Nanobody design against the C-terminal sensor domain of a DeoR-like repressor

The target was a DeoR-like transcriptional repressor C-terminal sensor domain-containing protein from Enterobacteriaceae.

Target sequence: MKRSIAQAAVELVKPGHRIILDSGTTTFEIARMLRQHTDVIAMTNGMNVANALLEAEGVELLMTGGHLRRQSQSFYGDRAEQSLQNYHFDLLFLGVDAIDLDRGEYA

Starting nanobody, numbered sequentially along the chain: QVQLVESGGGLVQPGRSLRLSCAASGYTLSNSLVAWYRQAPGKQRELVASITPQDRIFYADSVKGRFTISRDNGKNTVYLQMNSLKPEDTAVYYCNVPFGGYWGQGTQVTVSS

Computed backbone of the complex, before any changes:
Amino acid sequence: MKRSIAQAAVELVKPGHRIILDSGTTTFEIARMLRQHTDVIAMTNGMNVANALLEAEGVELLMTGGHLRRQSQSFYGDRAEQSLQNYHFDLLFLGVDAIDLDRGEYA
Amino acid sequence: QVQLVESGGGLVQPGRSLRLSCAASGYTLSNSLVAWYRQAPGKQRELVASITPQDRIFYADSVKGRFTISRDNGKNTVYLQMNSLKPEDTAVYYCNVPFGGYWGQGTQVTVSS
Repeated sequence: MKRSIAQAAVELVKPGHRIILDSGTTTFEIARMLRQHTDVIAMTNGMNVANALLEAEGVELLMTGGHLRRQSQSFYGDRAEQSLQNYHFDLLFLGVDAIDLDRGEYA
Repeated sequence: QVQLVESGGGLVQPGRSLRLSCAASGYTLSNSLVAWYRQAPGKQRELVASITPQDRIFYADSVKGRFTISRDNGKNTVYLQMNSLKPEDTAVYYCNVPFGGYWGQGTQVTVSS
């Protein structure tokens, strides 16, 4: 039985964590698995990720600002960058594509 | 208007070093999350290293201990120092600003006897 990258990543998230999620498909899967987590603050630039977290009552959702790129359903630019600058975080999840996620994650 | 330009790639023998640079024009890197990705022929693009606006640094396990990411805010440039290069490091290396939404065009690194 193989654990997905998203399952392994979700296990790193603990109560009290502040996290950053980008907008990739594996990052979206991480967001879906956070629905049962509590005491988590998550920042994202992805509309898909934000939507997955709408019913996650234990997760405080923060959205970056920026310019929407419709192809990725994500916000980019100076205001998105500014959101990261003042955000203290414990974990950062970056992906390019769900199939392409061989990125390292903070342990 | 915004451009990320990678440089420093080339053909080198195993065990040698290269230093990649990512220079930005029309964009300030000092307050950005900057990532290096690479893509080998027939493989998917992978994250190699990243540096956050708070200077927190991540490395993929395959390069940890051999590669060093750094930032020179005075030159608006992010570097990837690649030591002890191996044939499996052969790839096109891309500079990326994930939340700015920019990619460079890439620089080829070839490690071959």

All structures and binding outcomes described here were computed, and none was measured.

When Phe99→Ile was modeled in CDR3 of the starting nanobody, the complex was destabilized. The phenylalanine had rested against target Ile20, Asp22, Asn45, Leu84 and Leu94, with a backbone hydrogen bond to Gly77. Isoleucine reached Asn45, Glu81 and Leu84, but the binder shifted and lost hydrogen bonds to target Glu81 and Arg69. The shorter, branched side chain probably filled this largely hydrophobic site less well.

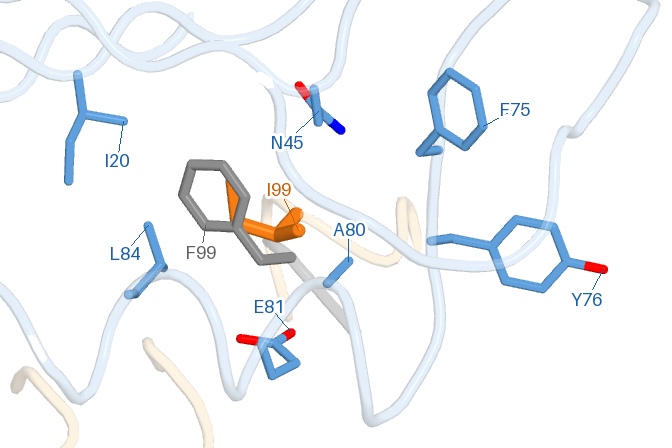
Phe99→Ile near target Ile20, Asn45, Glu81 and Leu84, with the old side chain gray, the new one orange and target residues blue. These views use one predicted model apiece and draw its polar contacts as dashes; a bond that most other predictions lack is treated as absent in the text.

Ser32→Asp + Phe99→Arg lowered predicted affinity sharply, and the variant could not be placed reliably on the target. Ser32 in CDR1 had hydrogen-bonded to target Glu81, which would tend to repel aspartate, while arginine brought a charge to the phenylalanine's site. Either could have been responsible.

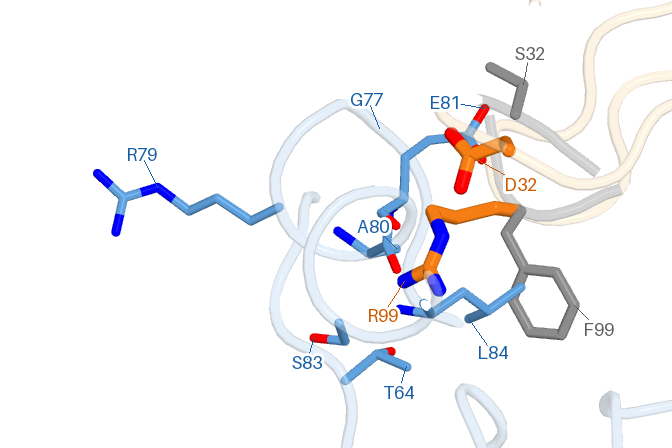
Ser32→Asp + Phe99→Arg laid onto the earlier pose, near target Gly77, Glu81 and Leu84.

Phe99→Asn likely made a far poorer binder than the current lead, still the starting design. No dependable binding mode emerged. Since this mutation stood alone, it suggested that a small polar amide could not replace the ring against target Ile20, Leu84 and Leu94.

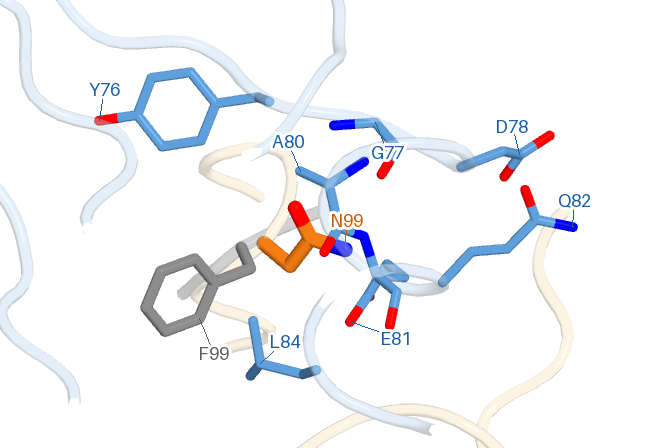
Phe99→Asn laid onto the earlier pose, near target Gly77, Glu81 and Leu84.

For this binder, Tyr27→Phe + Gly101→Ser + Tyr102→Phe was predicted to hinder binding. Without its hydroxyl, CDR1 residue 27 lost its hydrogen bond and its steady contact with target Glu81. In CDR3, Ser101 bonded to target Arg69, as the glycine backbone had, and touched Tyr76, while residue 102 stayed peripheral. The missing hydroxyl was a plausible cause, though it was not isolated.

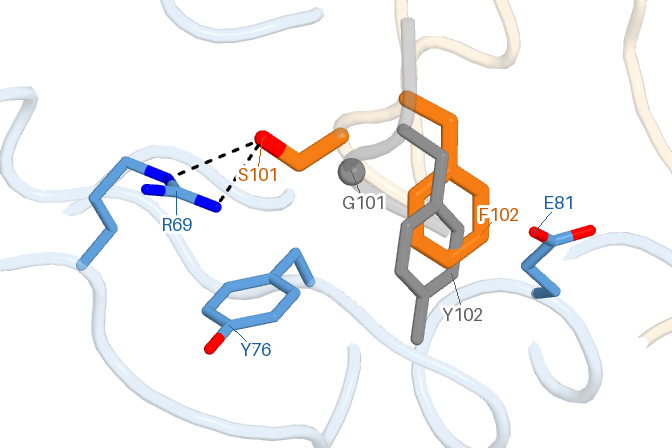
Gly101→Ser and Tyr102→Phe beside target Arg69, Tyr76 and Glu81.

With Leu33→Tyr + Arg56→Met + Phe99→His, the binder was expected to bind far less tightly, and its placement became uncertain. Leu33 in CDR1 had touched target Leu84 and Leu92, and Arg56 in CDR2 had hydrogen-bonded to the backbone of Phe89 and Asp90. Added bulk at 33, lost bonds at 56 or a more polar ring at 99 could each have contributed.

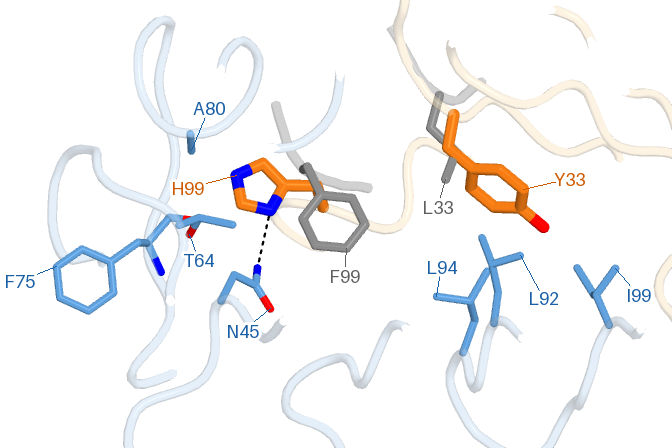
Leu33→Tyr and Phe99→His near target Asn45, Phe75, Leu92 and Leu94.

When Gln54→Lys + Tyr102→Asp was modeled, the complex was strongly destabilized and had no well-defined arrangement. Gln54 in CDR2 had hydrogen-bonded to the backbone of target Leu84 and Gln85, an interaction lysine might reproduce poorly. Tyr102 had only grazed target Arg69, so its contacts explained little.

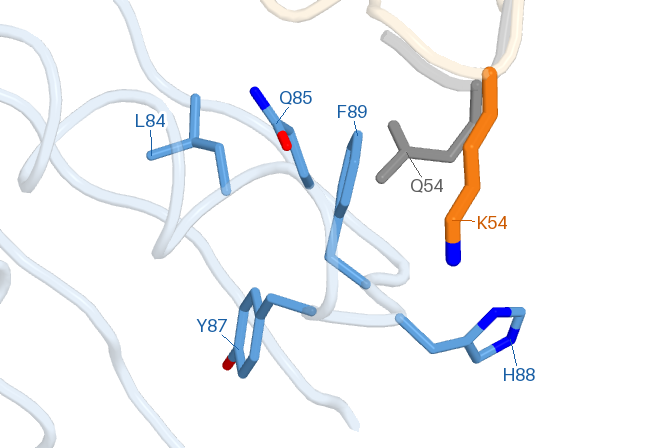
Gln54→Lys laid onto the earlier pose, near target Leu84, Gln85 and Phe89.

Phe99→Tyr + Gly101→Asp cut predicted affinity substantially, leaving no trustworthy model of the complex. Tyrosine kept the ring but brought a hydroxyl into mostly nonpolar surroundings. Aspartate could in principle pair with target Arg69, but it may also have restricted the backbone that had bonded to that residue.

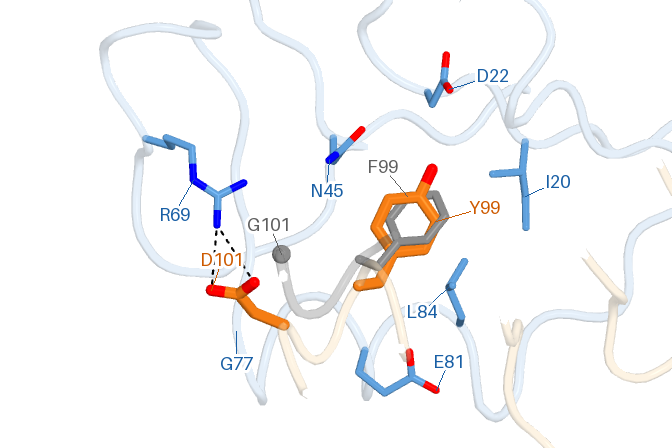
Phe99→Tyr + Gly101→Asp among target Ile20, Asp22, Asn45, Arg69 and Leu84.

Thr52→Trp + Arg56→Pro + Pro98→Val likely made a better binder, and all three mutations were carried forward. In CDR2, Thr52 had touched only target Phe89, whereas tryptophan spread across Ile20, Leu84, Phe89 and Leu92. Pro56 gave up the arginine's hydrogen bonds, and Val98 in CDR3 met target Leu94 more lightly than proline had. The binder shifted, and its Gly100 traded a bond to target Glu81 for one to the Gly77 backbone. Broader hydrophobic coverage may have outweighed the losses, but no mutation could be credited alone.

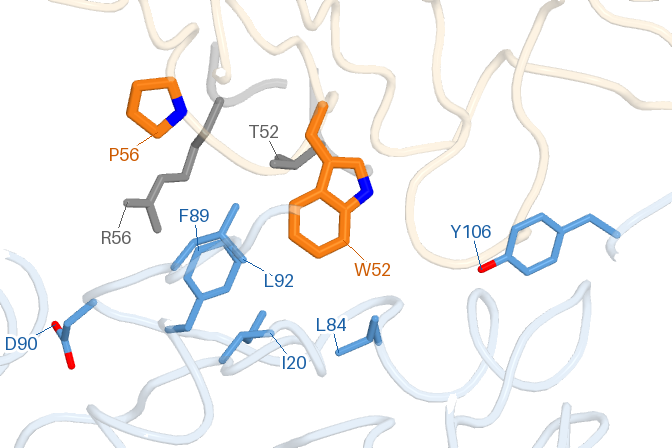
Thr52→Trp and Arg56→Pro near target Ile20, Leu84, Phe89, Asp90 and Leu92.

For the current lead, Ser32→Tyr + Gln54→Phe + Phe99→Gln was predicted to hinder binding severely. The variant had no reliable position on the target. It replaced the polar side chains bonded to target Glu81 and the Leu84 backbone with bulky rings, and put an amide in the hydrophobic site, so several interactions were probably disrupted together.

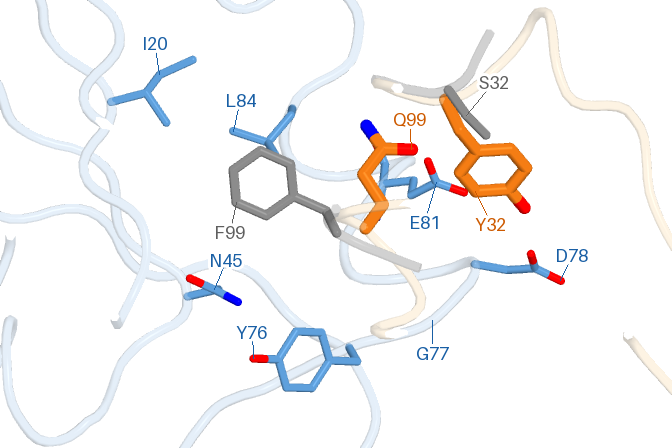
Ser32→Tyr and Phe99→Gln laid onto the earlier pose, near target Ile20, Asn45, Glu81 and Leu84.

With Asn31→Lys + Val98→Trp, the binder was expected to bind much less tightly, and no convincing complex formed. Asn31 in CDR1 had only brushed target Gln85, and Val98 had lightly touched Tyr76 and Leu94. Little contact was at stake, so crowding by tryptophan next to the binder's Phe99 was one possible explanation.

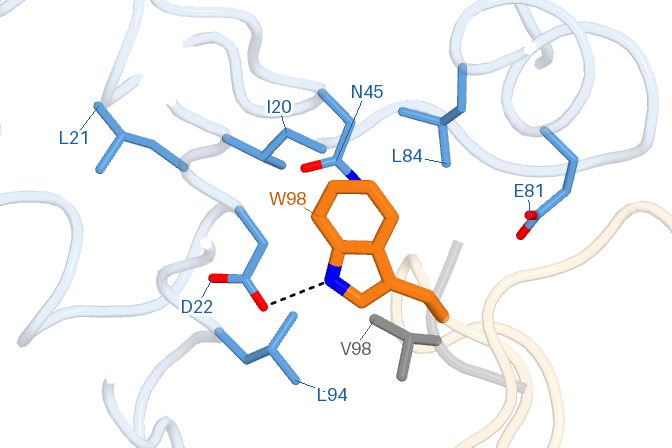
Val98→Trp near target Ile20, Asp22, Asn45, Leu84 and Leu94.

When Gly100→Leu + Gly101→Leu + Tyr102→Asp was modeled in CDR3, the complex was greatly destabilized. Leu100 kept the backbone bond to target Gly77 and touched Glu81, and Asp102 formed a salt bridge with Arg69. However, residue 101 lost its own bond to Arg69, and the binder moved, taking Trp52 off target Ile20 and Leu92. The loop may have needed the small size or flexibility of its glycines.

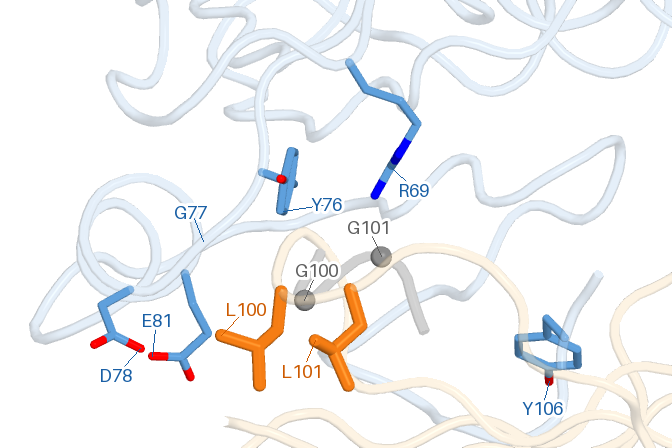
Gly100→Leu and Gly101→Leu beside target Arg69, Tyr76, Gly77 and Glu81.

Tyr27→Arg lowered predicted affinity markedly. In the current lead, the tyrosine had hydrogen-bonded to target Asp78 and Glu81 and lain against the latter. Arginine formed a salt bridge with Glu81, but the binder shifted and lost the hydrogen bonds from its Ser32 and Gln54. Opposite charge apparently could not replace the fit of the ring and hydroxyl.

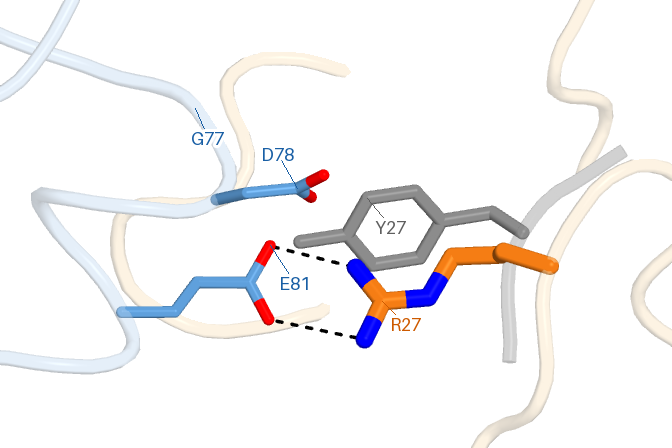
Tyr27→Arg beside target Gly77, Asp78 and Glu81.

Leu33→Ala + Val98→Ile + Phe99→Tyr likely made a much poorer binder, with no clear binding mode. Alanine shortened a side chain that had touched target Leu94, isoleucine enlarged a marginal contact, and tyrosine added a hydroxyl near Asp22, Asn45 and Leu84. Tyrosine at 99 had again accompanied a large loss, although never on its own.

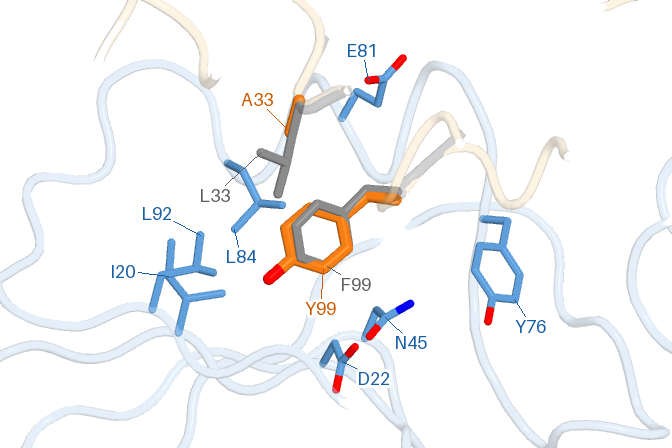
Leu33→Ala and Phe99→Tyr laid onto the earlier pose, near target Ile20, Asn45, Leu84 and Leu92.

For this binder, Ile57→Asn in CDR2 was predicted to help binding greatly, and the variant became the current lead. Isoleucine had made no lasting target contact, and asparagine only grazed Gly104, so direct contacts did not explain the gain. The binder settled differently: its Tyr27 gained contact with target Asp78 and a bond to that residue's backbone, while Trp52 left Phe89 and Leu92 and reached Leu101. Asparagine may have acted through the shape of CDR2.

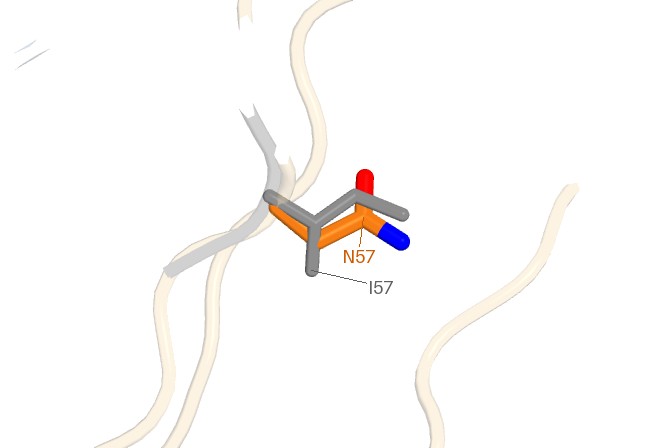
Ile57→Asn with the old binder laid onto the new pose and no target residue close enough to draw.

With Tyr27→Phe + Asp55→Ser + Gly101→Ser, the binder was expected to bind less tightly. Phe27 still lay against target Asp78 and Glu81 but bonded to neither. In CDR2, Ser55 removed a negative charge near target Asp102 and bonded to the Leu101 backbone, while the binder's Ser101 again met Arg69 and Tyr76. The lost tyrosine bonds could account for the decline, but both variants with Phe27 also carried Ser101, so their effects were not separated.

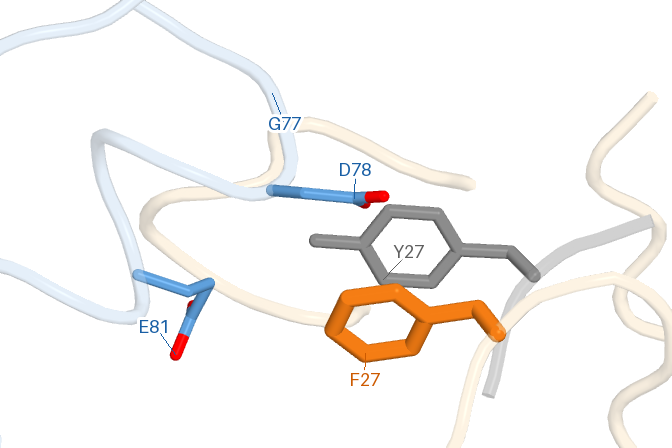
Tyr27→Phe beside target Gly77, Asp78 and Glu81.

When Asn31→Arg + Asp55→Val was modeled, the complex was stabilized, and both mutations were kept. Arginine lay against target Gln85, which asparagine had scarcely reached. Valine touched target Leu101 more lightly than aspartate had, but removed the like charge near Asp102. The binder's Pro56 gained contact with target Arg103, while Gln54 lost its bond to Leu84. Added contact, reduced repulsion or both may have produced the gain.

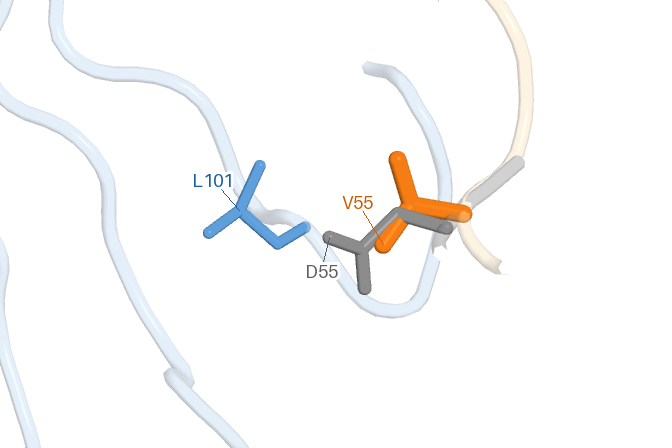
Asp55→Val beside target Leu101.

Asn57→Tyr reduced predicted affinity steeply. Tyrosine found no stable partner in place of the light contact with target Gly104, and the binder shifted so that Tyr27 lost its contacts with target Gly77 and Asp78. This fitted an indirect role for position 57, where asparagine seemed to support an arrangement that neither isoleucine nor tyrosine did.

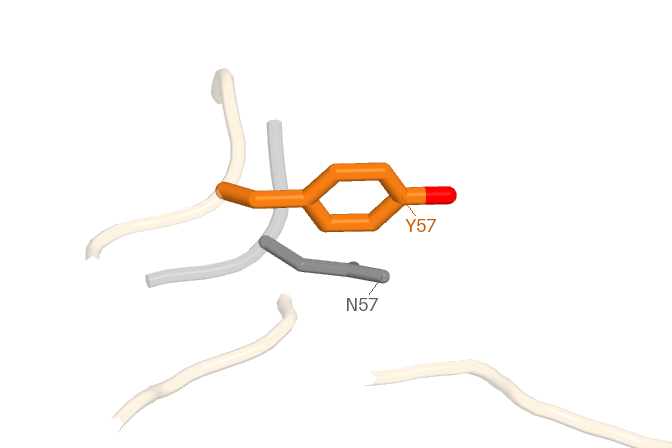
Asn57→Tyr, with no target residue close enough to draw.

Trp52→Thr + Asn57→Ile, which restored two starting residues, likely made a far poorer binder than the current lead. Tryptophan had covered target Ile20, Leu84 and Leu101, whereas neither replacement held a target contact. The binder moved, and its Tyr27 again left target Gly77 and Asp78. Given the earlier effect of position 57 alone, the loss could not be assigned to the missing tryptophan.

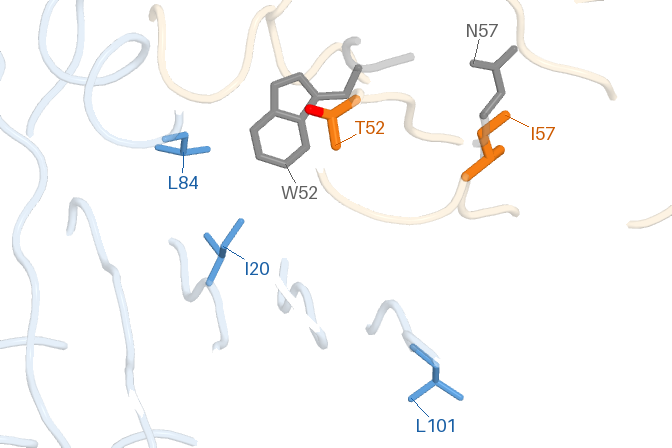
Trp52→Thr + Asn57→Ile with target Ile20, Leu84 and Leu101.

For this binder, Tyr27→Leu was predicted to hinder binding heavily. Tyrosine had lain along target Gly77, Asp78 and Glu81 and hydrogen-bonded to the two acidic residues, while leucine only skimmed Glu81. The binder shifted, pulling Trp52 and Pro56 away from target residues 101 to 103. A purely nonpolar side chain apparently could not hold this polar patch.

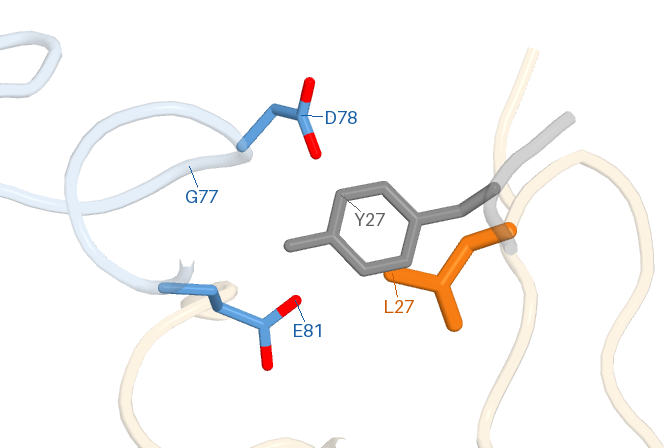
Tyr27→Leu beside target Gly77, Asp78 and Glu81.

The best design overall carried Asn31→Arg + Thr52→Trp + Asp55→Val + Arg56→Pro + Ile57→Asn + Pro98→Val. It was predicted to bind far better than the starting nanobody, with a confidently modeled interface.

Final sequence: QVQLVESGGGLVQPGRSLRLSCAASGYTLSRSLVAWYRQAPGKQRELVASIWPQVPNFYADSVKGRFTISRDNGKNTVYLQMNSLKPEDTAVYYCNVVFGGYWGQGTQVTVSS

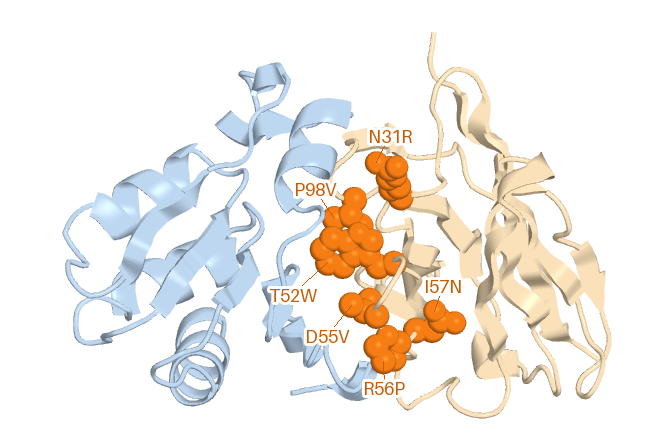
The whole final complex, with the target pale blue, the binder pale orange and side chains that differ from the start as orange spheres.

Against this target, the predictions favored large hydrophobic rings on the surface around Ile20 and Leu84. The binder's Phe99 covered these residues along with Asn45 and Leu92, and Trp52 covered them along with Leu101, although its benefit was never isolated. At the acidic patch of target Asp78 and Glu81, they favored Tyr27, with both a ring and a hydroxyl, supported by a small hydrogen-bonding Ser32. Glycines at binder positions 100 and 101 supplied backbone bonds to target Gly77 and Arg69.

Elsewhere, the predictions favored asparagine at binder position 57 and, as a pair, Arg31 against target Gln85 with an uncharged residue 55 near target Asp102. The binder's Pro56 and Phe58 covered target residues 102 to 106, while framework Leu47 touched Asp97, Asp61 touched Tyr106, and Lys64 formed a salt bridge with Glu105. Phe58 and those framework residues were never varied.

The predictions argued against replacing the binder's Phe99 or Tyr27, and against isoleucine or tyrosine at 57. Less directly, they argued against bulk at positions 98, 100 and 101. A new salt bridge did not make up for disturbing the existing fit in either variant that gained one at a mutated position.